# Tuning a nanobody against a head-tail adaptor

The target was a head-tail adaptor protein, and the binder a 114-residue nanobody.

Target sequence: MREYTFSEIVELIRVDEATGEETQRRSYAEIASVRGSETYQAMTVGLKPELMIVLPDWYDDYHGEKRLIYSGNEYRVLRAYKTEDLRAELTVYRLRPGVSDSDTFL

Starting design: QVQLVESGGGLVQVGGSLRLSCVVSGSTFSNAAIGWYRQAPGKRREMVADIFSESNPYYAGSVKGRFTISRDNAKKTSYLQMNNVKPEDTGVYYCRLLGGGVYWGQGTQVTVSS

A model of the two together, with the target as the first chain:
């Protein structure tokens, strides 16, 4: 079993669908390497994942947010995975200038 | 074996005060975030306050200015001082430790009555 300290902080961003207003919610996190299979899958659609961000609990610490801020940089969530230990593993890539947060990929 | 035991819950009148304690065993405790969460019936469990070191408390907006979180690393204990309590503060209060894993206490009931 991998032990995490969860000593990092992320700000999870939720966008109000009606107004476009953003709110932020803080969570502790651990930063880890992107899994190799996730890197391969993302690159087939032209994305390059940068980090895996682990939140302590899928239900308590992750509410389905699609964007977050870590260390002053904004990231978009490519994939959210609930582990057997109920952690939230978020594979993220950096939101680059000119990319709209209104992009809705399925 | 990491264990967290909450105590100090009970009945308190609106505007009153209550102090909760969470004693941790089986963990280093230092360098681990400890927090207080609450759950009212039919609602999602929500963060109330957390503290990573004695100087870094953080509060939910609904309790800021009324509740104070602290920790005593020598006693491996966190405290939640609840002042000027309101009916919406009613719920089960849990402590959570982030230290080599995610650990929860069993919870202590707080009921605010008028």
């Amino acid at each position: 079993m991998r032990e995490y300290t969860f000593s990092e902080i992320v700000e999870l961003i939720r966008v109000d669908e009606a107004t476009g207003e953003e709110t932020q919610r803080r969570s502790y996190a651990e930063i880890a390497s992107v899994r190799g299979s996730e890197t391969y899958q993302a690159m087939t659609v032209g994305l390059k994942p940068e980090l895996m961000i682990v939140l302590p609990d899928w239900y308590d610490d992750y509410h389905g947010e699609k964007r977050l801020i870590y260390s002053g940089n904004e990231y978009r969530v490519l994939r959210a995975y609930k582990t057997e230990d109920l952690r939230a593993e978020l594979t993220v890539y950096r939101l680059r200038p000119g990319v709209s947060d209104s992009d809705t990929f399925l | 074996q990491v264990q967290l035991v909450e105590s100090g819950g009970g009945l308190v009148q609106v505007g009153g005060s209550l102090r909760l304690s969470c004693v941790v065993s089986g963990s280093t405790f230092s360098n681990a975030a400890i927090g207080w969460y609450r759950q009212a019936p039919g609602k999602r469990r929500e963060m109330v306050a957390d503290i990573f070191s004695e100087s870094n408390p953080y509060y939910a907006g609904s309790v800021k200015g009324r509740f104070t979180i602290s920790r005593d690393n020598a006693k491996k204990t966190s405290y939640l001082q609840m002042n000027n309590v309101k009916p919406e503060d009613t719920g089960v209060y849990y402590c959570r430790l982030l230290g080599g894993g995610v650990y929860w206490g069993q919870g202590t009931q707080v009921t605010v009555s008028s």

All structures were modelled, and whether a change strengthened, weakened or maintained binding was decided by computation rather than measurement. Residues are numbered sequentially along each chain, not by an antibody scheme.

In the starting design, binder A33, D50, F52 and L98 gathered around target Y28, on a strand. Binder D50 and Y58 met target R26, while L98 and V102 rested on target P56. Binder R45 and R96 formed salt bridges with D60 and D61 on a target helix. Each trial altered the parent, meaning the best design up to that point.

## Trial 1: Y58I

With Y58I in CDR2, predicted binding came out stronger than for the parent. Tyrosine had packed against target R26, whereas isoleucine reached I9, R26, S27 and Y28. The compact, branched side chain probably fitted these strands better. Binder D50 lost its salt bridge to target R26, yet the variant prevailed and became the parent.

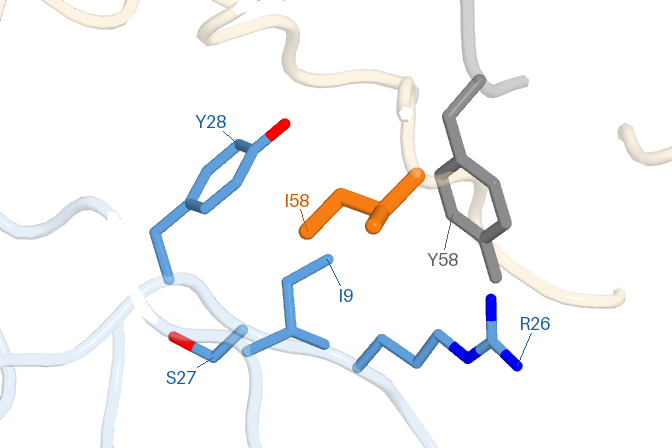
Y58I beside target I9, R26, S27 and Y28, with the old side chain gray, the new one orange and target residues blue. Each close-up shows one of several predicted models, with close polar atoms joined by dashes; only those that persist from model to model count as bonds in the text.

## Trial 2: N31G

N31G in CDR1 was evaluated, and the prediction was unfavorable. Asparagine had grazed target T5, while glycine made no lasting contact, and binder F52 also left T5. These small losses offered no firm explanation. The parent was retained.

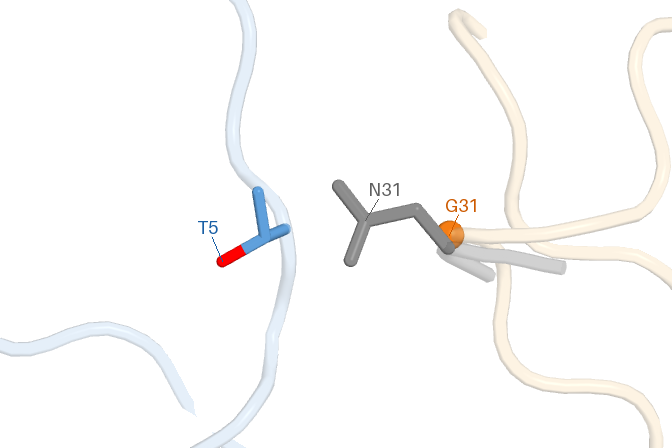
N31G near target T5.

## Trial 3: S30D and P57T

Predicted binding with S30D in CDR1 and P57T in CDR2 improved. Position 30 made no steady contact either way, and T57 brushed target I9 as well as the Y28 that proline had skimmed. Nearby, binder N56 gained a hydrogen bond to the target S7 backbone, and the binder D50 backbone gained one to target Y28. Removing proline may have let CDR2 settle, although neither substitution was tested alone. Both were carried forward.

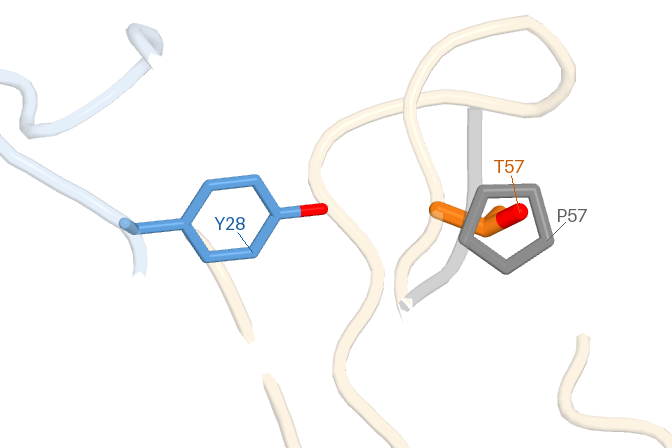
P57T beside target Y28.

## Trial 4: N31G

On the new parent, N31G was predicted to bind about equally well. The faint contact with target T5 again vanished, this time without other losses, suggesting that the substitution's cost depended on context. N31 stayed.

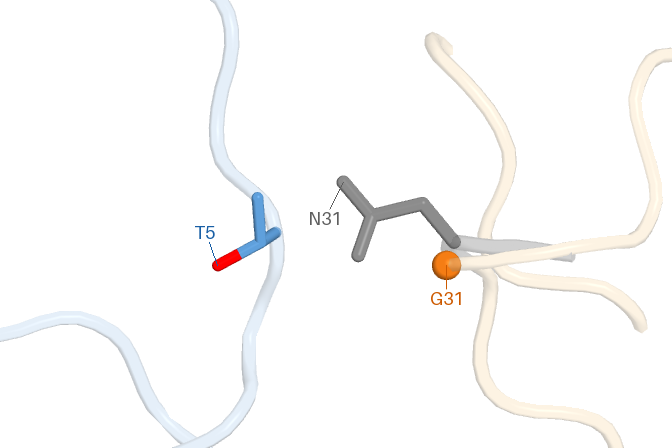
N31G and target T5.

## Trial 5: D50S and L98Y

With D50S in CDR2 and L98Y in CDR3, modelled binding came out weaker. Serine still packed on target Y28, but the backbone hydrogen bond was gone. Tyrosine kept leucine's contact with target P56 while exchanging F6 for Y28. Either change could have been responsible, and both were dropped.

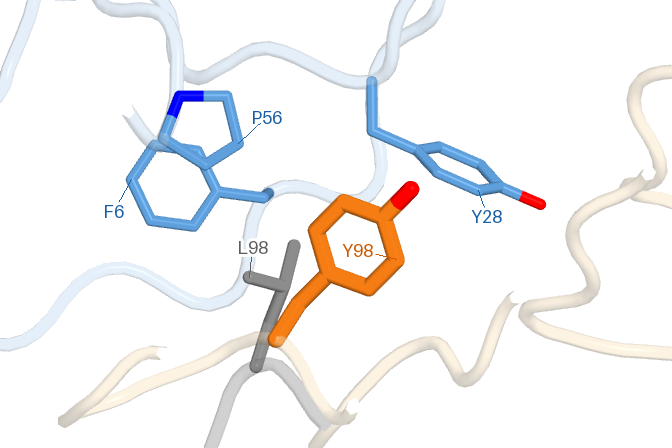
L98Y among target F6, Y28 and P56.

## Trial 6: N56W

The computed verdict on N56W in CDR2 was strongly unfavorable. Asparagine had hydrogen-bonded to target Y28 and the S7 backbone, whereas the variant could not be placed reliably. Tryptophan's bulky ring probably could not reproduce that close polar fit. N56 was kept.

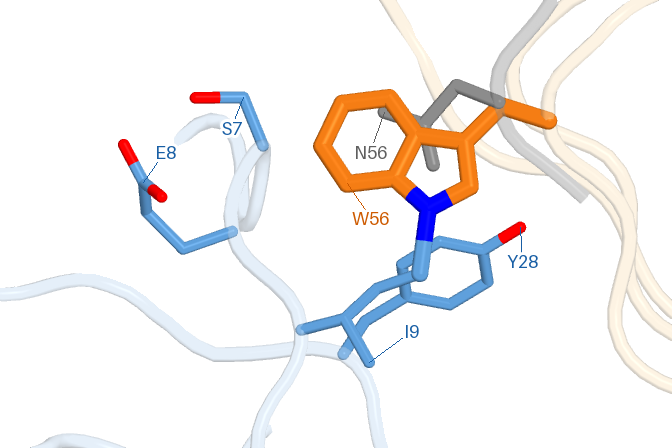
N56W beside target S7, E8, I9 and Y28.

## Trial 7: L98G

Predicted binding with L98G worsened sharply. Leucine had packed against target F6 and P56, and without it no dependable binding arrangement emerged. Glycine presumably left this hydrophobic patch uncovered and loosened CDR3. The parent stood.

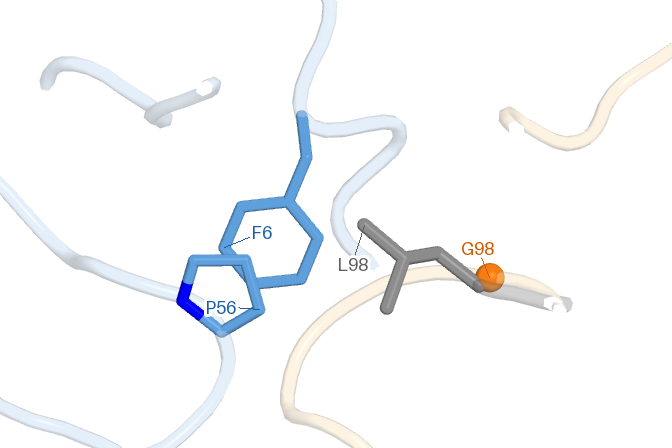
L98G laid onto the parent's pose, near target F6 and P56.

## Trial 8: F52Q

The prediction placed F52Q in CDR2 far below the parent. Glutamine retained phenylalanine's contacts with target S7 and Y28, losing only T5. That hardly explained so large a fall, but a flexible amide may have been a poor replacement for a flat, nonpolar ring beside Y28. F52 remained.

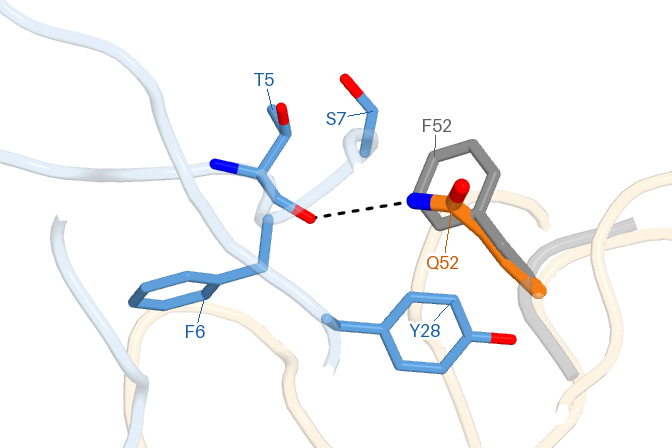
F52Q among target T5, F6, S7 and Y28.

## Trial 9: I51L

With I51L in CDR2, predicted binding came out much weaker. Isoleucine had only grazed target Y28, yet the variant's placement was uncertain. Contacts did not explain this. Isoleucine branches at its β-carbon, unlike leucine, and that shape may have supported CDR2. The substitution was discarded.

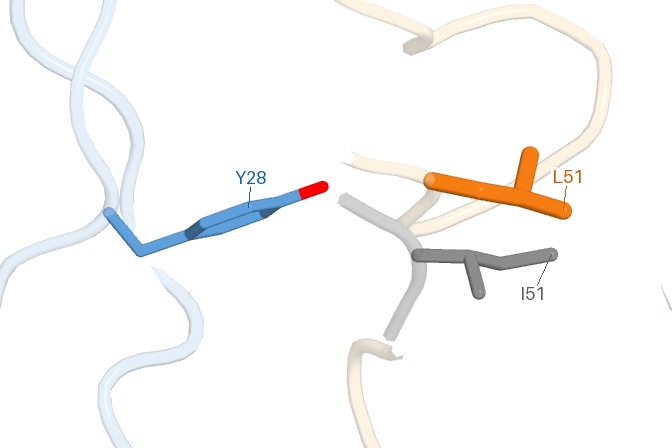
I51L near target Y28.

## Trial 10: D50N and R96F

D50N in CDR2 and R96F in CDR3 drew a strongly unfavorable prediction. Binder D50 had lain against target Y28, and R96 had paired with target D61. The variant had no convincing fit. Phenylalanine cannot form a salt bridge, a plausible cause, but D50N could also have contributed. Neither was kept.

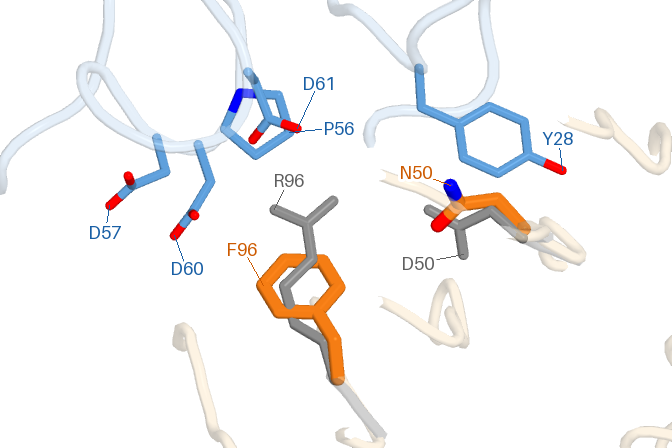
R96F and D50N laid onto the parent's pose, near target Y28, P56, D57, D60 and D61.

## Trial 11: I51V, E54P, S55D and G101V

Modelled binding with I51V, E54P and S55D in CDR2 and G101V in CDR3 improved. V51, β-branched like isoleucine, still grazed target Y28, and the other positions had no steady contact before or after. Binder F52 exchanged target T5 for F6, and the binder G100 backbone gained a hydrogen bond to target R87. The benefit may have come from loop shape, with no single substitution identifiable as its source. All four entered the parent.

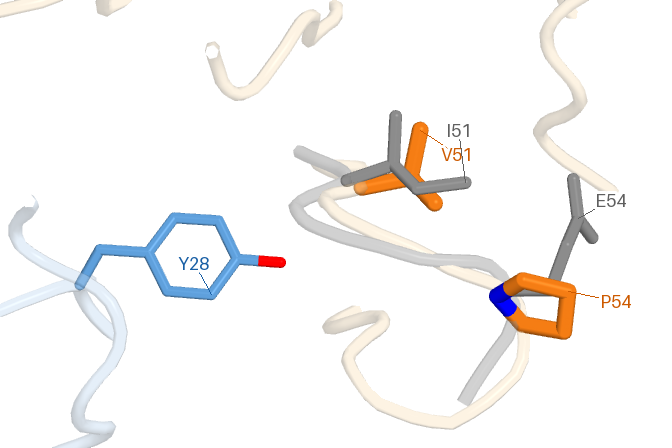
I51V and E54P with target Y28.

## Trial 12: G99R

G99R in CDR3 was placed above the parent in predicted binding. Neither residue made lasting contact with the target, so contacts left the gain unexplained. Replacing glycine may have restrained the loop. R99 was carried forward.

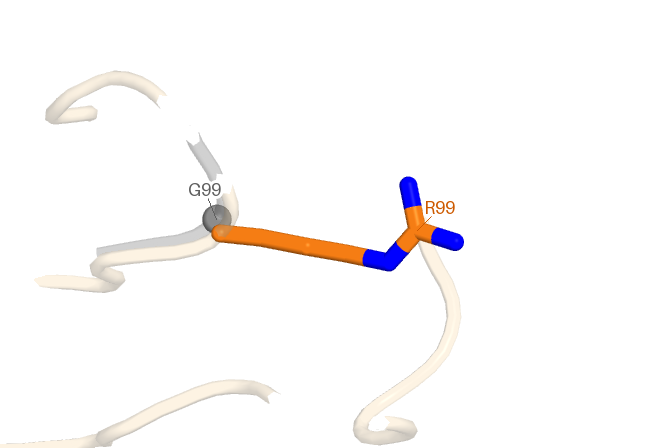
G99R, with no target residue close enough to be drawn.

## Trial 13: L98V

With L98V, computed binding came out far weaker. Leucine now spanned target F6, Y28 and P56, while the shorter valine reached only F6 and P56. Together with the glycine result, this suggested that the site needed leucine's length and shape. L98 stayed.

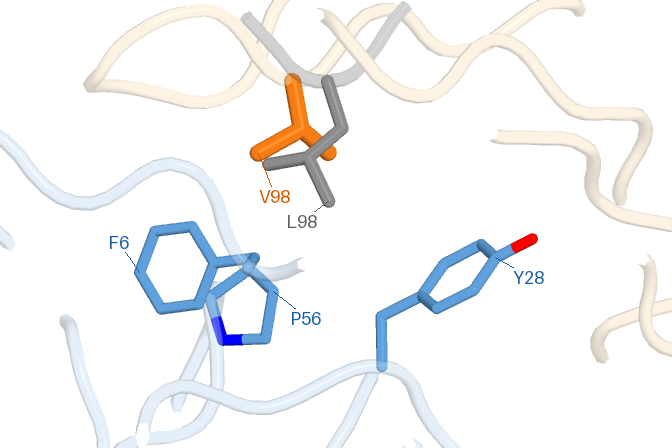
L98V among target F6, Y28 and P56.

## Trial 14: T57Q

The prediction for T57Q in CDR2 was neutral. Threonine had brushed target Y28, and glutamine brushed both I9 and Y28, consistent with a tolerant edge position. Binder L98 lost its contact with target Y28, so that loss alone probably did not explain the L98V result. The parent was unchanged.

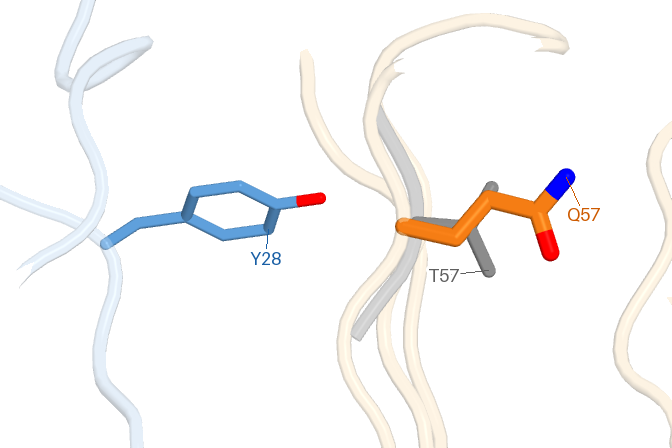
T57Q beside target Y28.

## Trial 15: F52Y and R96F

Predicted binding with F52Y and R96F worsened greatly. Binder F52 had packed on target F6, S7 and Y28, and R96 had paired with target D61. No trustworthy pose was found for the variant. Both pairs containing R96F fared badly, implicating the salt bridge, though tyrosine's added hydroxyl might also have interfered. The pair was rejected.

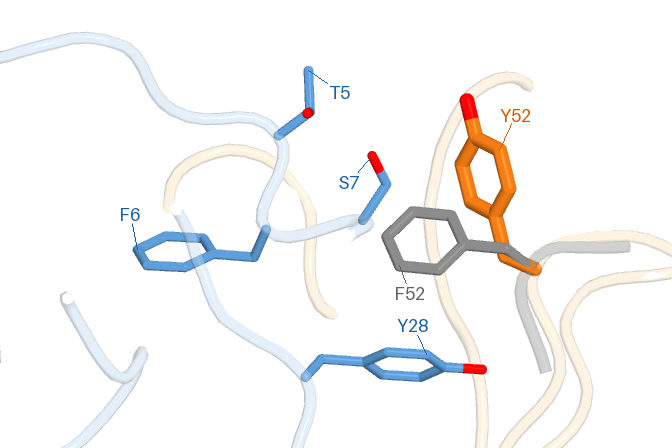
F52Y laid onto the parent's pose, among target T5, F6, S7 and Y28.

## Trial 16: G100Y and V102R

Modelling put G100Y with V102R, both in CDR3, far below the parent. The binder G100 backbone had hydrogen-bonded to target R87, and V102 had packed on target P56. The variant could not be positioned with confidence. Crowding by tyrosine or a charge against nonpolar P56 could have been responsible. Neither substitution was adopted.

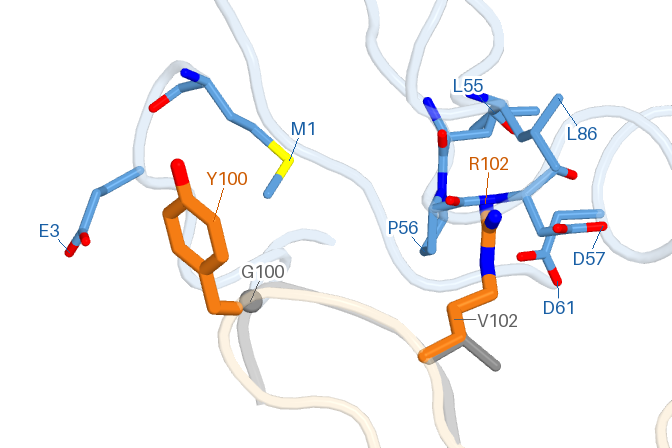
G100Y and V102R laid onto the parent's pose, near target M1, E3, L55, P56, D57, D61 and L86.

## The resulting design

The best design came from trial 12 and carried S30D, I51V, E54P, S55D, P57T, Y58I, G99R and G101V. It was predicted to bind far better than the starting design, with a confidently modelled interface.

Final design: QVQLVESGGGLVQVGGSLRLSCVVSGSTFDNAAIGWYRQAPGKRREMVADVFSPDNTIYAGSVKGRFTISRDNAKKTSYLQMNNVKPEDTGVYYCRLLRGVVYWGQGTQVTVSS

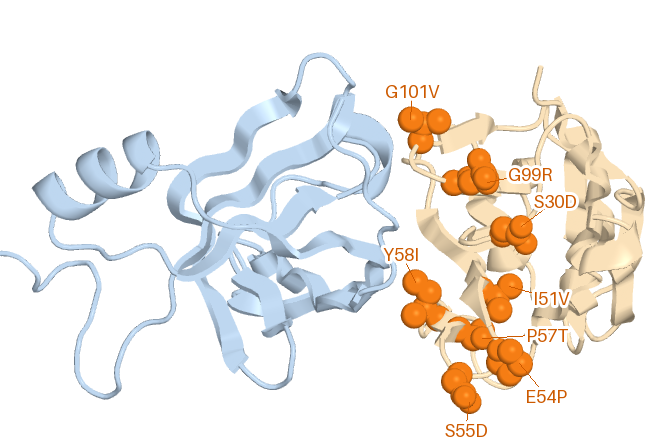
The final complex, with the target pale blue, the binder pale orange and side chains that differ from the start as orange spheres.

## What this target wants

The predictions favored nonpolar packing around target Y28, F6 and P56. Within the binder, that meant phenylalanine at 52, leucine at 98 and isoleucine at 58, which extended the contact to target I9 and R26. Binder N56 supplied a small polar group for the target S7 backbone, while R45 and R96 complemented the acidic D60 and D61. The evidence for keeping binder D50, R96, G100 and V102 came only from paired substitutions.

The predictions disfavored shrinking binder position 98, putting glutamine at 52 or tryptophan at 56, and replacing the β-branched residue at 51 with leucine. Several predicted gains came from positions that hardly touched the target, suggesting that the loops supporting these contacts were worth varying while the central side chains stayed in place.